# Fitting a minibinder to TonB

A greasy helix beside a partly polar sheet poses two chemical problems at once. A binder must cover the helix's leucines and phenylalanines while offering hydrogen bonds to the polar groups it buries nearby. This is the site presented by the energy transducer TonB from Flavobacterium sp., whose sequence here may be a single domain.

Target sequence: MKKSITLLILFFSLITLGQNEKINQLNKENQKTGFWKLISKDGNIEITSTFLDGKYVSNTQYYKNKKLVASYNNELNELLIINDSVSTKAKFLMNEDSSRTLINIDDSEIDEGISNYFYSFSEMEPLYEGGMENLYFFVARNLSIGNFYGKLRIQFSVDPNGFVHNVELIEGNNTKIEKEAKKVFQKIPRWQPGHKNGVFKDTTLIFPLTFN

Starting minibinder, 93 residues: SEELKEALKEQWKIIKFYLGSEKNEKLFIKSIAKEFKNAKNLNPEAKKVLKKLKEVYEEIEEVIEEDEEEDEELEEFKEFVKEFYEEIKEVLE

The two are predicted to dock like this:
């Protein structure tokens, strides 16, 4: 007697093994490990990868409304773009300025319609847990401004692992407030990092505040 | 049977697509083995994984033996399951 045995359920359950259902983890050396899922602000786009000690152990998968729309092999630089019944093989050309350009796998120029389609779901900004409202409450509660009123603009970066760095006060012209902003932003927990052109990326953001 | 053959091939196709390369297949197996090695409280789960891998391996072998045609995909799947089994078994030894 023969019976069908399903390995798939087991396979996908093993992706988060040892993480107690936690995703987006770093190991002791701050390298990505296990299952990673980036979710867009509106929840409609998901980008997933699996890591071992900072190295990819899967393709990067792109989902739009739970439907697979692209798959990228980081090691081979091979991108499959899926639009219903049509698939396109592509890759990224690595430009001198470290930017990436989407081209066909055969080095020919990619169709503008395919490029627009890919970029409609493949770029992701960093996200703070609980959204920007929670960040506003955290900063407002912890930032000491004295008698200041007016506009402040705090520039900062989120690195490829989600850590905040490069905090500057770019509007408000106040050295004491800038020192306090750096202290407050050092306490911000790790973000969901940004992602563009198949890689996690360092992203610069501006945080505006108005008092009174 | 033919239904079992197609079910096994479809499972392998999905797994291969997710992992993306033979290199990633080997790294995934090593990643799972490392998790079991680092967490003895997961030994019961590791034993369940071994049992499932052995069952799948035997099903693939039965389909291969019954099929007069060579099937490269089933041989690939068999090797993946075998390597996975051996790595997990080594953790429990």
């Amino acid at each position: 007697m023969k019976k069908s045995i399903t390995l798939l359920i087991l396979f996908f359950s093993l992706i988060t093994l040892g993480q107690n259902e936690k995703i987006n983890q770093l190991n002791k050396e701050n390298q990505k490990t296990g299952f990673w899922k980036l979710i867009s602000k509106d929840g409609n786009i998901e980008i997933t990868s699996t890591f071992l000690d900072g190295k990819y152990v899967s393709n990067t998968q792109y989902y739009k409304n739970k439907k697979l729309v692209a798959s990228y092999n980081n090691e081979l630089n091979e991108l499959l773009i899926i639009n219903d019944s049509v698939s396109t093989k592509a890759k990224f050309l690595m430009n001198e300025d470290s930017s990436r350009t989407l081209i066909n796998i055969d080095d020919s120029e990619i169709d503008e319609g395919i490029s627009n389609y890919f970029y409609s779901f493949s770029e992701m900004e960093p996200l703070y847990e609980g959204g920007m409202e929670n960040l506003y409450f955290f900063v407002a509660r912890n930032l000491s401004i004295g008698n200041f009123y007016g506009k402040l603009r705090i520039q900062f970066s989120v690195d490829p692992n989600g850590f905040v760095h490069n905090v500057e006060l770019i509007e408000g012209n106040n050295t004491k407030i800038e020192k306090e902003a750096k202290k407050v932003f050092q306490k911000i927990p790790r973000w969901q990092p940004g992602h563009k052109n198949g890689v996690f990326k360092d992203t610069t953001l501006i945080f505006p505040l108005t008092f009174n | 049977s033919e239904e079992l053959k197609e079910a096994l091939k479809e499972q392998w196709k999905i797994i291969k697509f997710y992992l993306g390369s033979e290199k990633n297949e080997k790294l995934f197996i090593k990643s799972i083995a490392k998790e079991f090695k680092n967490a003895k409280n997961l030994n019961p789960e590791a034993k369940k994984v071994l049992k499932k891998l052995k069952e799948v391996y035997e099903e693939i072998e039965e389909v291969i033996e019954e099929d007069e045609e060579e099937d490269e995909e089933l041989e690939e799947f068999k090797e993946f399951v075998k390597e996975f089994y051996e790595e997990i078994k080594e953790v429990l030894e």

All structures here are modeled, so read every effect on binding as a prediction, not a measurement. Each variant is made from, and compared with, the best design so far, called the reference. Residues belong to the binder unless marked as the target's.

## I15→Y and Y18→T

In helix 1, I15 rests on target L8 and F11. Y18 lies against target F11, F12, I15 and S58 and hydrogen-bonds to target T50 and N59. Is the I15→Y, Y18→T variant a poorer binder than the reference?

Yes, it is predicted to be far poorer, and it has no reliable modeled placement. Crowding at position 15 or losing the ring at 18 could each be responsible.

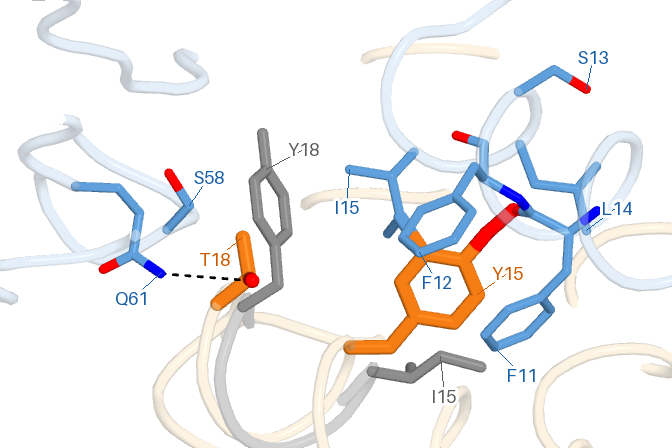
I15→Y and Y18→T near target F11, F12, I15 and S58, with old side chains gray, new ones orange and target residues blue. Here and below, any dashes link polar atoms that lie close in one sampled model; a bond that most other predictions lack is treated as absent in the text.

## I15→F and E59→S

I15 sits on target L8 and F11, while E59 in helix 3 only grazes target K3 and S4. Does I15→F with E59→S represent an improvement in binding?

No, the prediction is a large regression, again without a dependable bound structure. Both aromatic replacements at position 15 accompany this result, suggesting limited room, though neither is tested alone.

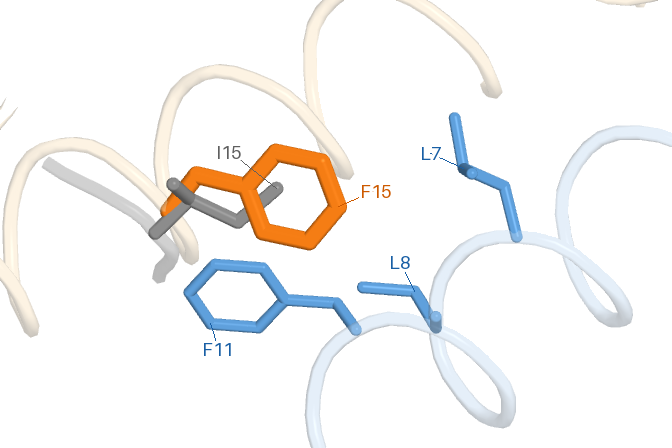
I15→F beside target L7, L8 and F11.

## K23→L and N24→L

In helix 2, K23 forms a salt bridge with target E75, and N24 touches target V57. Do K23→L and N24→L reduce affinity?

Yes, predicted affinity decreases. L23 still touches target E75 but cannot pair with its charge. L24 adds target S58, and Y18 gains contact with target Q61. These additions may not repay the loss of polar side chains.

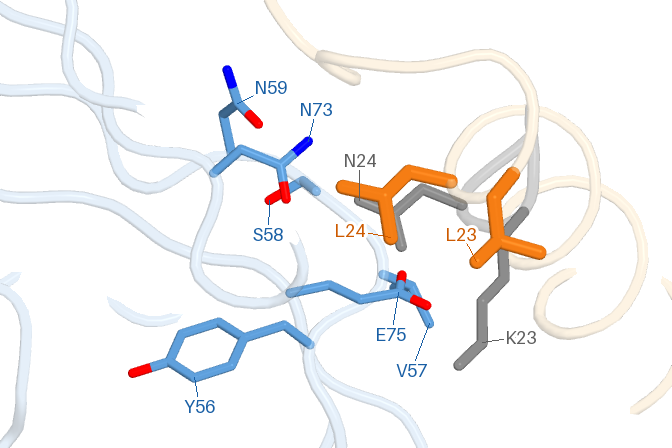
K23→L and N24→L near target V57, S58 and E75.

## F17→L

F17 in helix 1 lies on the target's sheet, against its L68, S71 and L80. Is the F17→L variant a poorer binder than the reference?

No, it is predicted to be a better binder. Leucine gives up target L80 but keeps the other contacts, and its backbone now hydrogen-bonds to target N59 and S71. Y18 also reaches target Q61. The smaller hydrophobic side chain probably lets the backbone settle closer to the sheet. This variant becomes the reference.

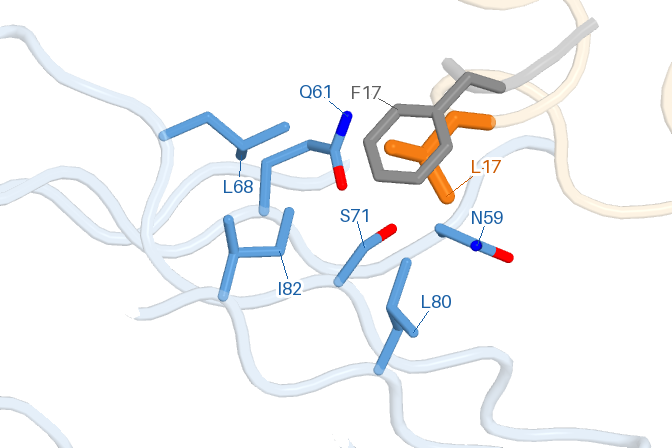
F17→L among target N59, L68, S71 and L80.

## L17→A and N24→L

L17 now touches target L68 and S71, while N24 meets target V57. Does L17→A with N24→L improve binding?

No, the model indicates a regression. A17 loses leucine's packing and trades its backbone hydrogen bonds for bonding to target Q61, while L24 again adds target S58. Alanine may be too small to cover the sheet, although N24→L could share the blame.

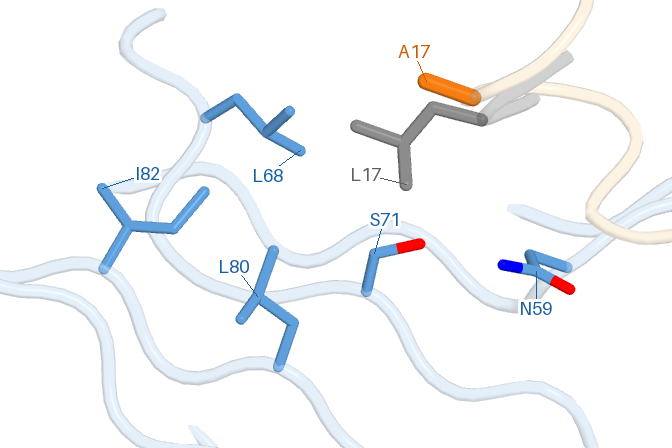
L17→A facing target N59, L68 and S71.

## E62→L

E62 in helix 3 has no lasting contact with the target. Does E62→L reduce affinity?

No, computed affinity seems steady. Leucine finds no regular partner either, so the position probably lies outside the interface. The reference keeps E62.

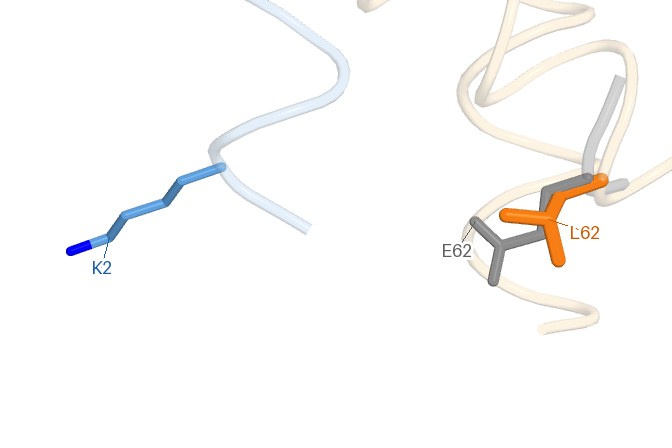
E62→L shown with target K2.

## E35→V

E35 in helix 2 leans on target L17, just past the target's helix. Is the E35→V variant a poorer binder?

No, it is predicted to be equivalent. Valine keeps the contact, which apparently needs only some hydrocarbon surface and no charge. The mutation is not carried forward.

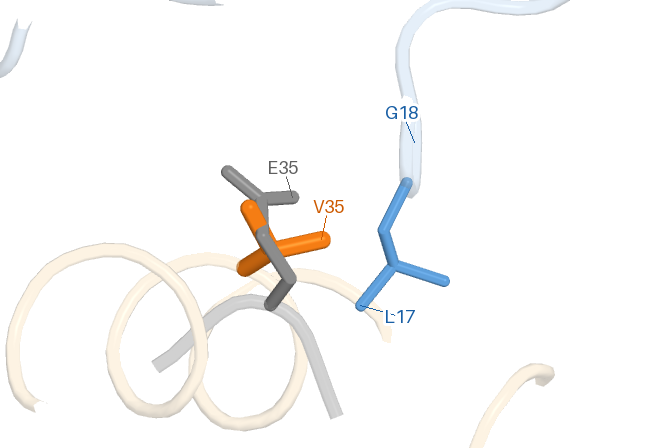
E35→V beside target L17 and G18.

## L19→D and S21→T

L19 ends helix 1 against target F11, and S21 in the following loop brushes target N73 and L76. Does L19→D with S21→T represent an improvement?

No, predicted binding regresses sharply, and the variant cannot be placed with confidence. Burying a carboxylate against phenylalanine is a likely cost, though an effect of S21→T cannot be excluded.

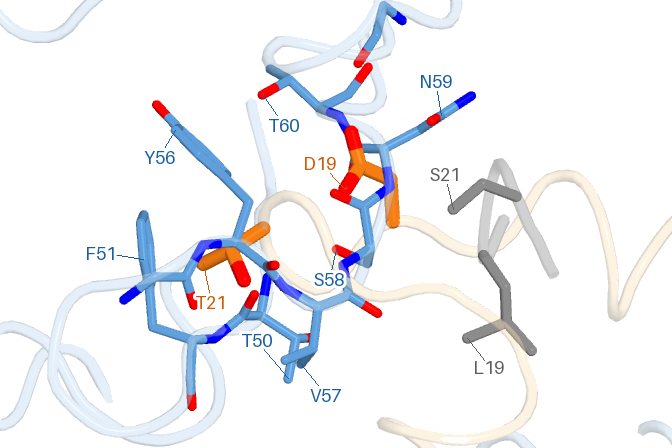
L19→D and S21→T, laid onto the reference's pose, near target V57, S58 and N59.

## F36→M and E59→Q

F36 in helix 2 covers target L17, while E59 skims target K3 and S4. Do F36→M and E59→Q reduce affinity?

No, modeled affinity seems steady. M36 keeps target L17, and Q59 touches target I5 and hydrogen-bonds to the backbone of target K3 and I5. These new contacts may be worth little, or may offset a cost at position 36. The reference is unchanged.

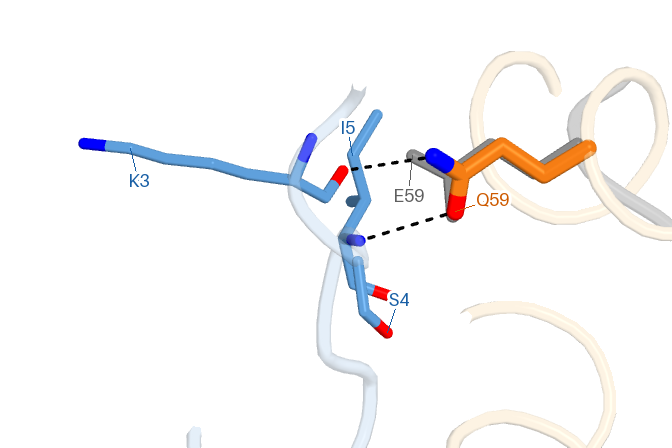
E59→Q alongside target K3, S4 and I5.

## N24→L and F77→W

N24 touches target V57, and F77 in helix 4 meets target L7. Is the N24→L, F77→W variant a poorer binder?

Yes, it is expected to be much poorer. L24 adds target S58 and W77 retains target L7, so the contacts do not explain the size of the drop. Tryptophan might strain the helical bundle, but N24→L has also accompanied earlier losses.

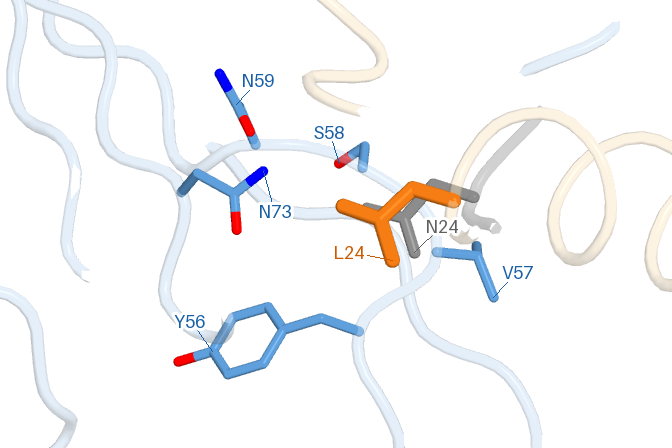
N24→L near target V57 and S58.

## L17→K

L17 covers target L68 and S71, with its backbone bonded to target N59 and S71. Does L17→K improve binding?

No, it brings a large predicted regression. Lysine makes only glancing contact with target N59, Q61 and L68, and the hydrogen bonds disappear. Its charge probably resists burial on a patch better suited to a medium-sized hydrophobic group.

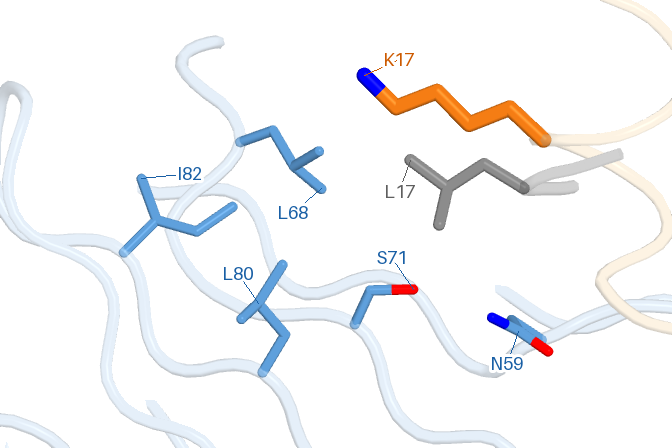
L17→K opposite target N59, L68 and S71.

## A7→D and E55→D

A7 in helix 1 hardly reaches target S4, and E55 in helix 3 has no consistent target partner. Do A7→D and E55→D reduce affinity?

No, predicted affinity increases. D7 rests against target S4 and hydrogen-bonds to it, while D55 just grazes target I5. A carboxylate is a good acceptor for serine, making D7 the more plausible contributor, but the pair is not separated. Both mutations join F17→L in the new reference.

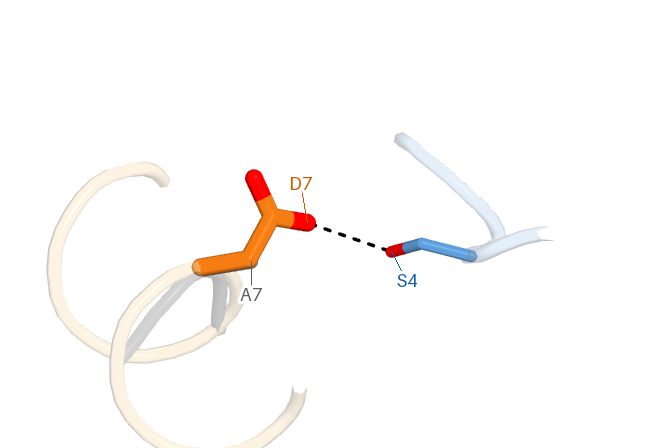
A7→D next to target S4.

## L53→F

L53 in helix 3 contacts target L7. Is the L53→F variant a poorer binder than the new reference?

Yes, it is modeled as poorer. F53 instead meets target L10, F11 and L14, and contacts shift elsewhere. Some are gained, but L19 leaves target F11, I32 leaves target L14, and K23 stops packing against target E75. The ring seems to push the target's helix out of its earlier fit.

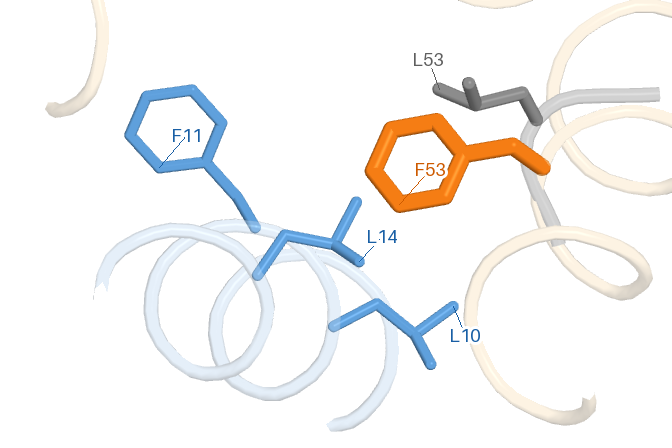
L53→F with target L10, F11 and L14, the old binder laid onto the new pose.

## F36→L and D55→T

F36 rests on target L17, and D55 lightly touches target I5. Does F36→L with D55→T represent an improvement?

No, computed binding regresses. L36 keeps target L17, while T55 has no stable contact. These small changes leave the cause unclear, though less hydrophobic coverage or the lost charge could matter.

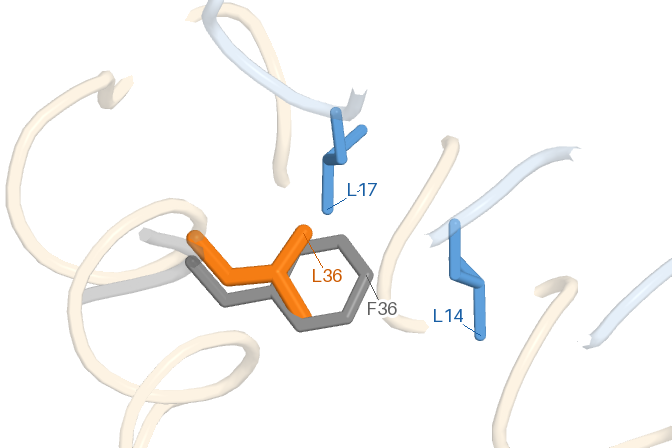
F36→L beside target L14 and L17.

## Y18→T and D55→Y

Y18 spans the target's helix and sheet, touching its F11, F12, I15, S58 and Q61 and hydrogen-bonding to its T50. D55 skims target I5. Do Y18→T and D55→Y reduce affinity?

Yes, predicted affinity falls steeply. T18 keeps only target F11 and the backbone bond to target N59. Y55 gains packing and a hydrogen bond with target K3, without rescuing the variant. Threonine is probably too short to fill the space between helix and sheet.

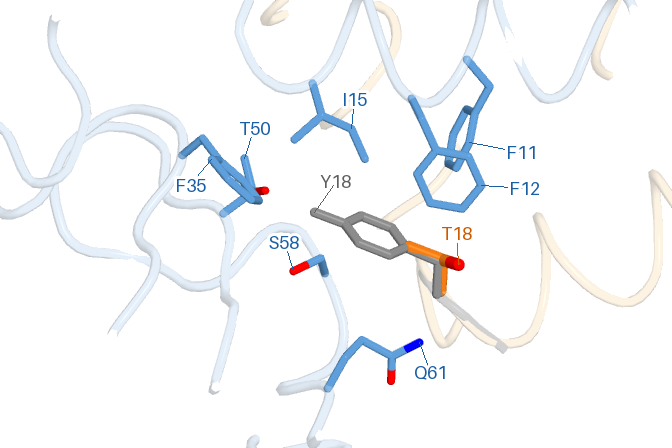
Y18→T among target F11, F12, I15, T50, S58 and Q61.

## L19→A and E59→K

L19 touches target F11 and shares a backbone hydrogen bond with target N59. In this reference, E59 bonds to the backbone of target I5. Is the L19→A, E59→K variant a poorer binder?

Yes, far poorer in the prediction. Both positions keep only faint contacts, and L17, K23 and S31 lose packing against target L68, E75 and L52, respectively. As with L19→D, removing leucine may loosen the central interface, though the charge reversal could contribute.

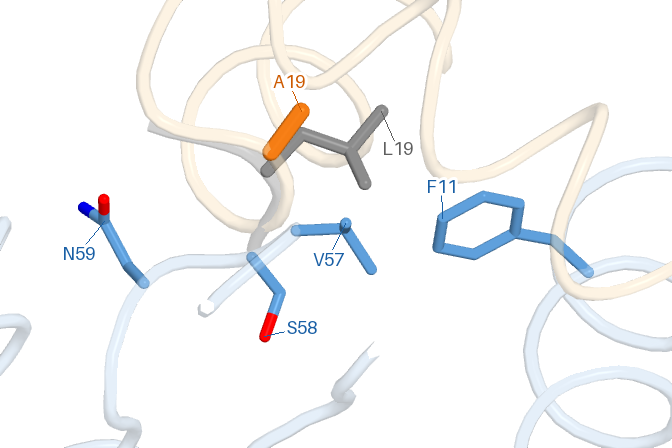
L19→A near target F11, V57, S58 and N59.

## I15→V and E35→P

I15 lies against target L8 and F11, and E35 against target L17. Does I15→V with E35→P improve binding?

No, a regression is predicted. V15 keeps its partners and adds target L7, while P35 shifts to target G18. Among other rearrangements, I14 loses target F12 and L19 loses its backbone bond to target N59. Since valine is tolerated at position 35, proline may be distorting helix 2, but I15→V could also carry a cost.

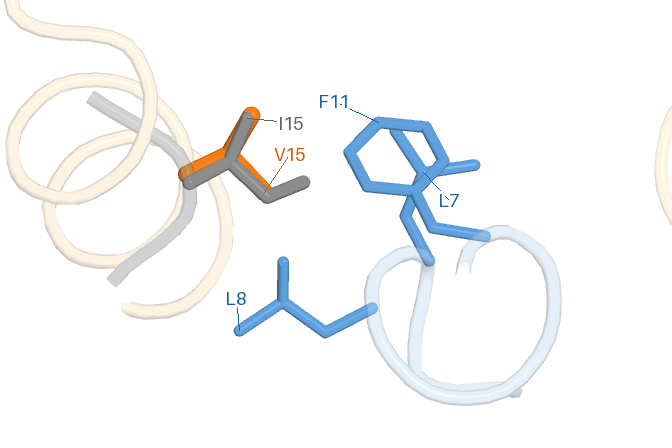
I15→V beside target L7, L8 and F11.

## The design with A7→D, F17→L and E55→D

The best design overall carries these three mutations and is predicted to bind better than the start.

Final sequence: SEELKEDLKEQWKIIKLYLGSEKNEKLFIKSIAKEFKNAKNLNPEAKKVLKKLKDVYEEIEEVIEEDEEEDEELEEFKEFVKEFYEEIKEVLE

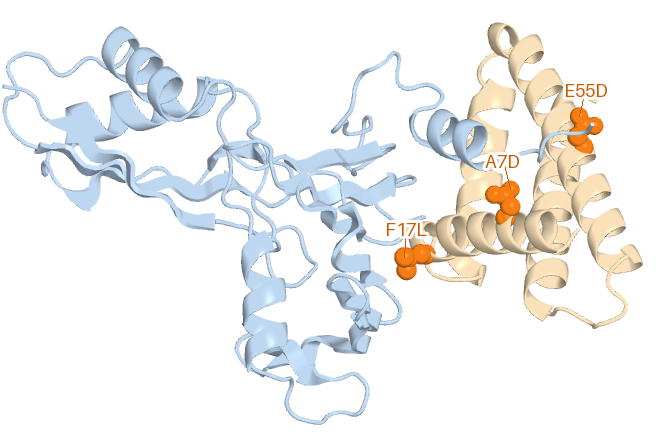
The final complex, with the target pale blue, the binder pale orange and the mutated side chains as orange spheres.

## What this target wants

The predictions favor an interface centered on the end of helix 1. The clearest evidence is at position 17, where leucine outperforms both phenylalanine and lysine against the target's sheet. Paired mutations also point toward isoleucine at 15, leucine at 19, and tyrosine at 18, which combines broad packing with a hydrogen bond to target T50.

Around this center, the models favor hydrophobic side chains along the target's helix, including L53 and F77, and polar partners at the edges: K23 for target E75, and D7, introduced together with D55, for target S4. Position 35 accepts valine and position 62 accepts leucine, without gain.

The predictions argue against lysine at 17 and phenylalanine at 53. Less directly, they discourage aromatics at 15, shortened side chains at 18 or 19, alanine at 17, charge at 19, leucine at 24, proline at 35 and tryptophan at 77. Added contacts alone do not ensure better predicted binding, so size each side chain to preserve the fit to both helix and sheet.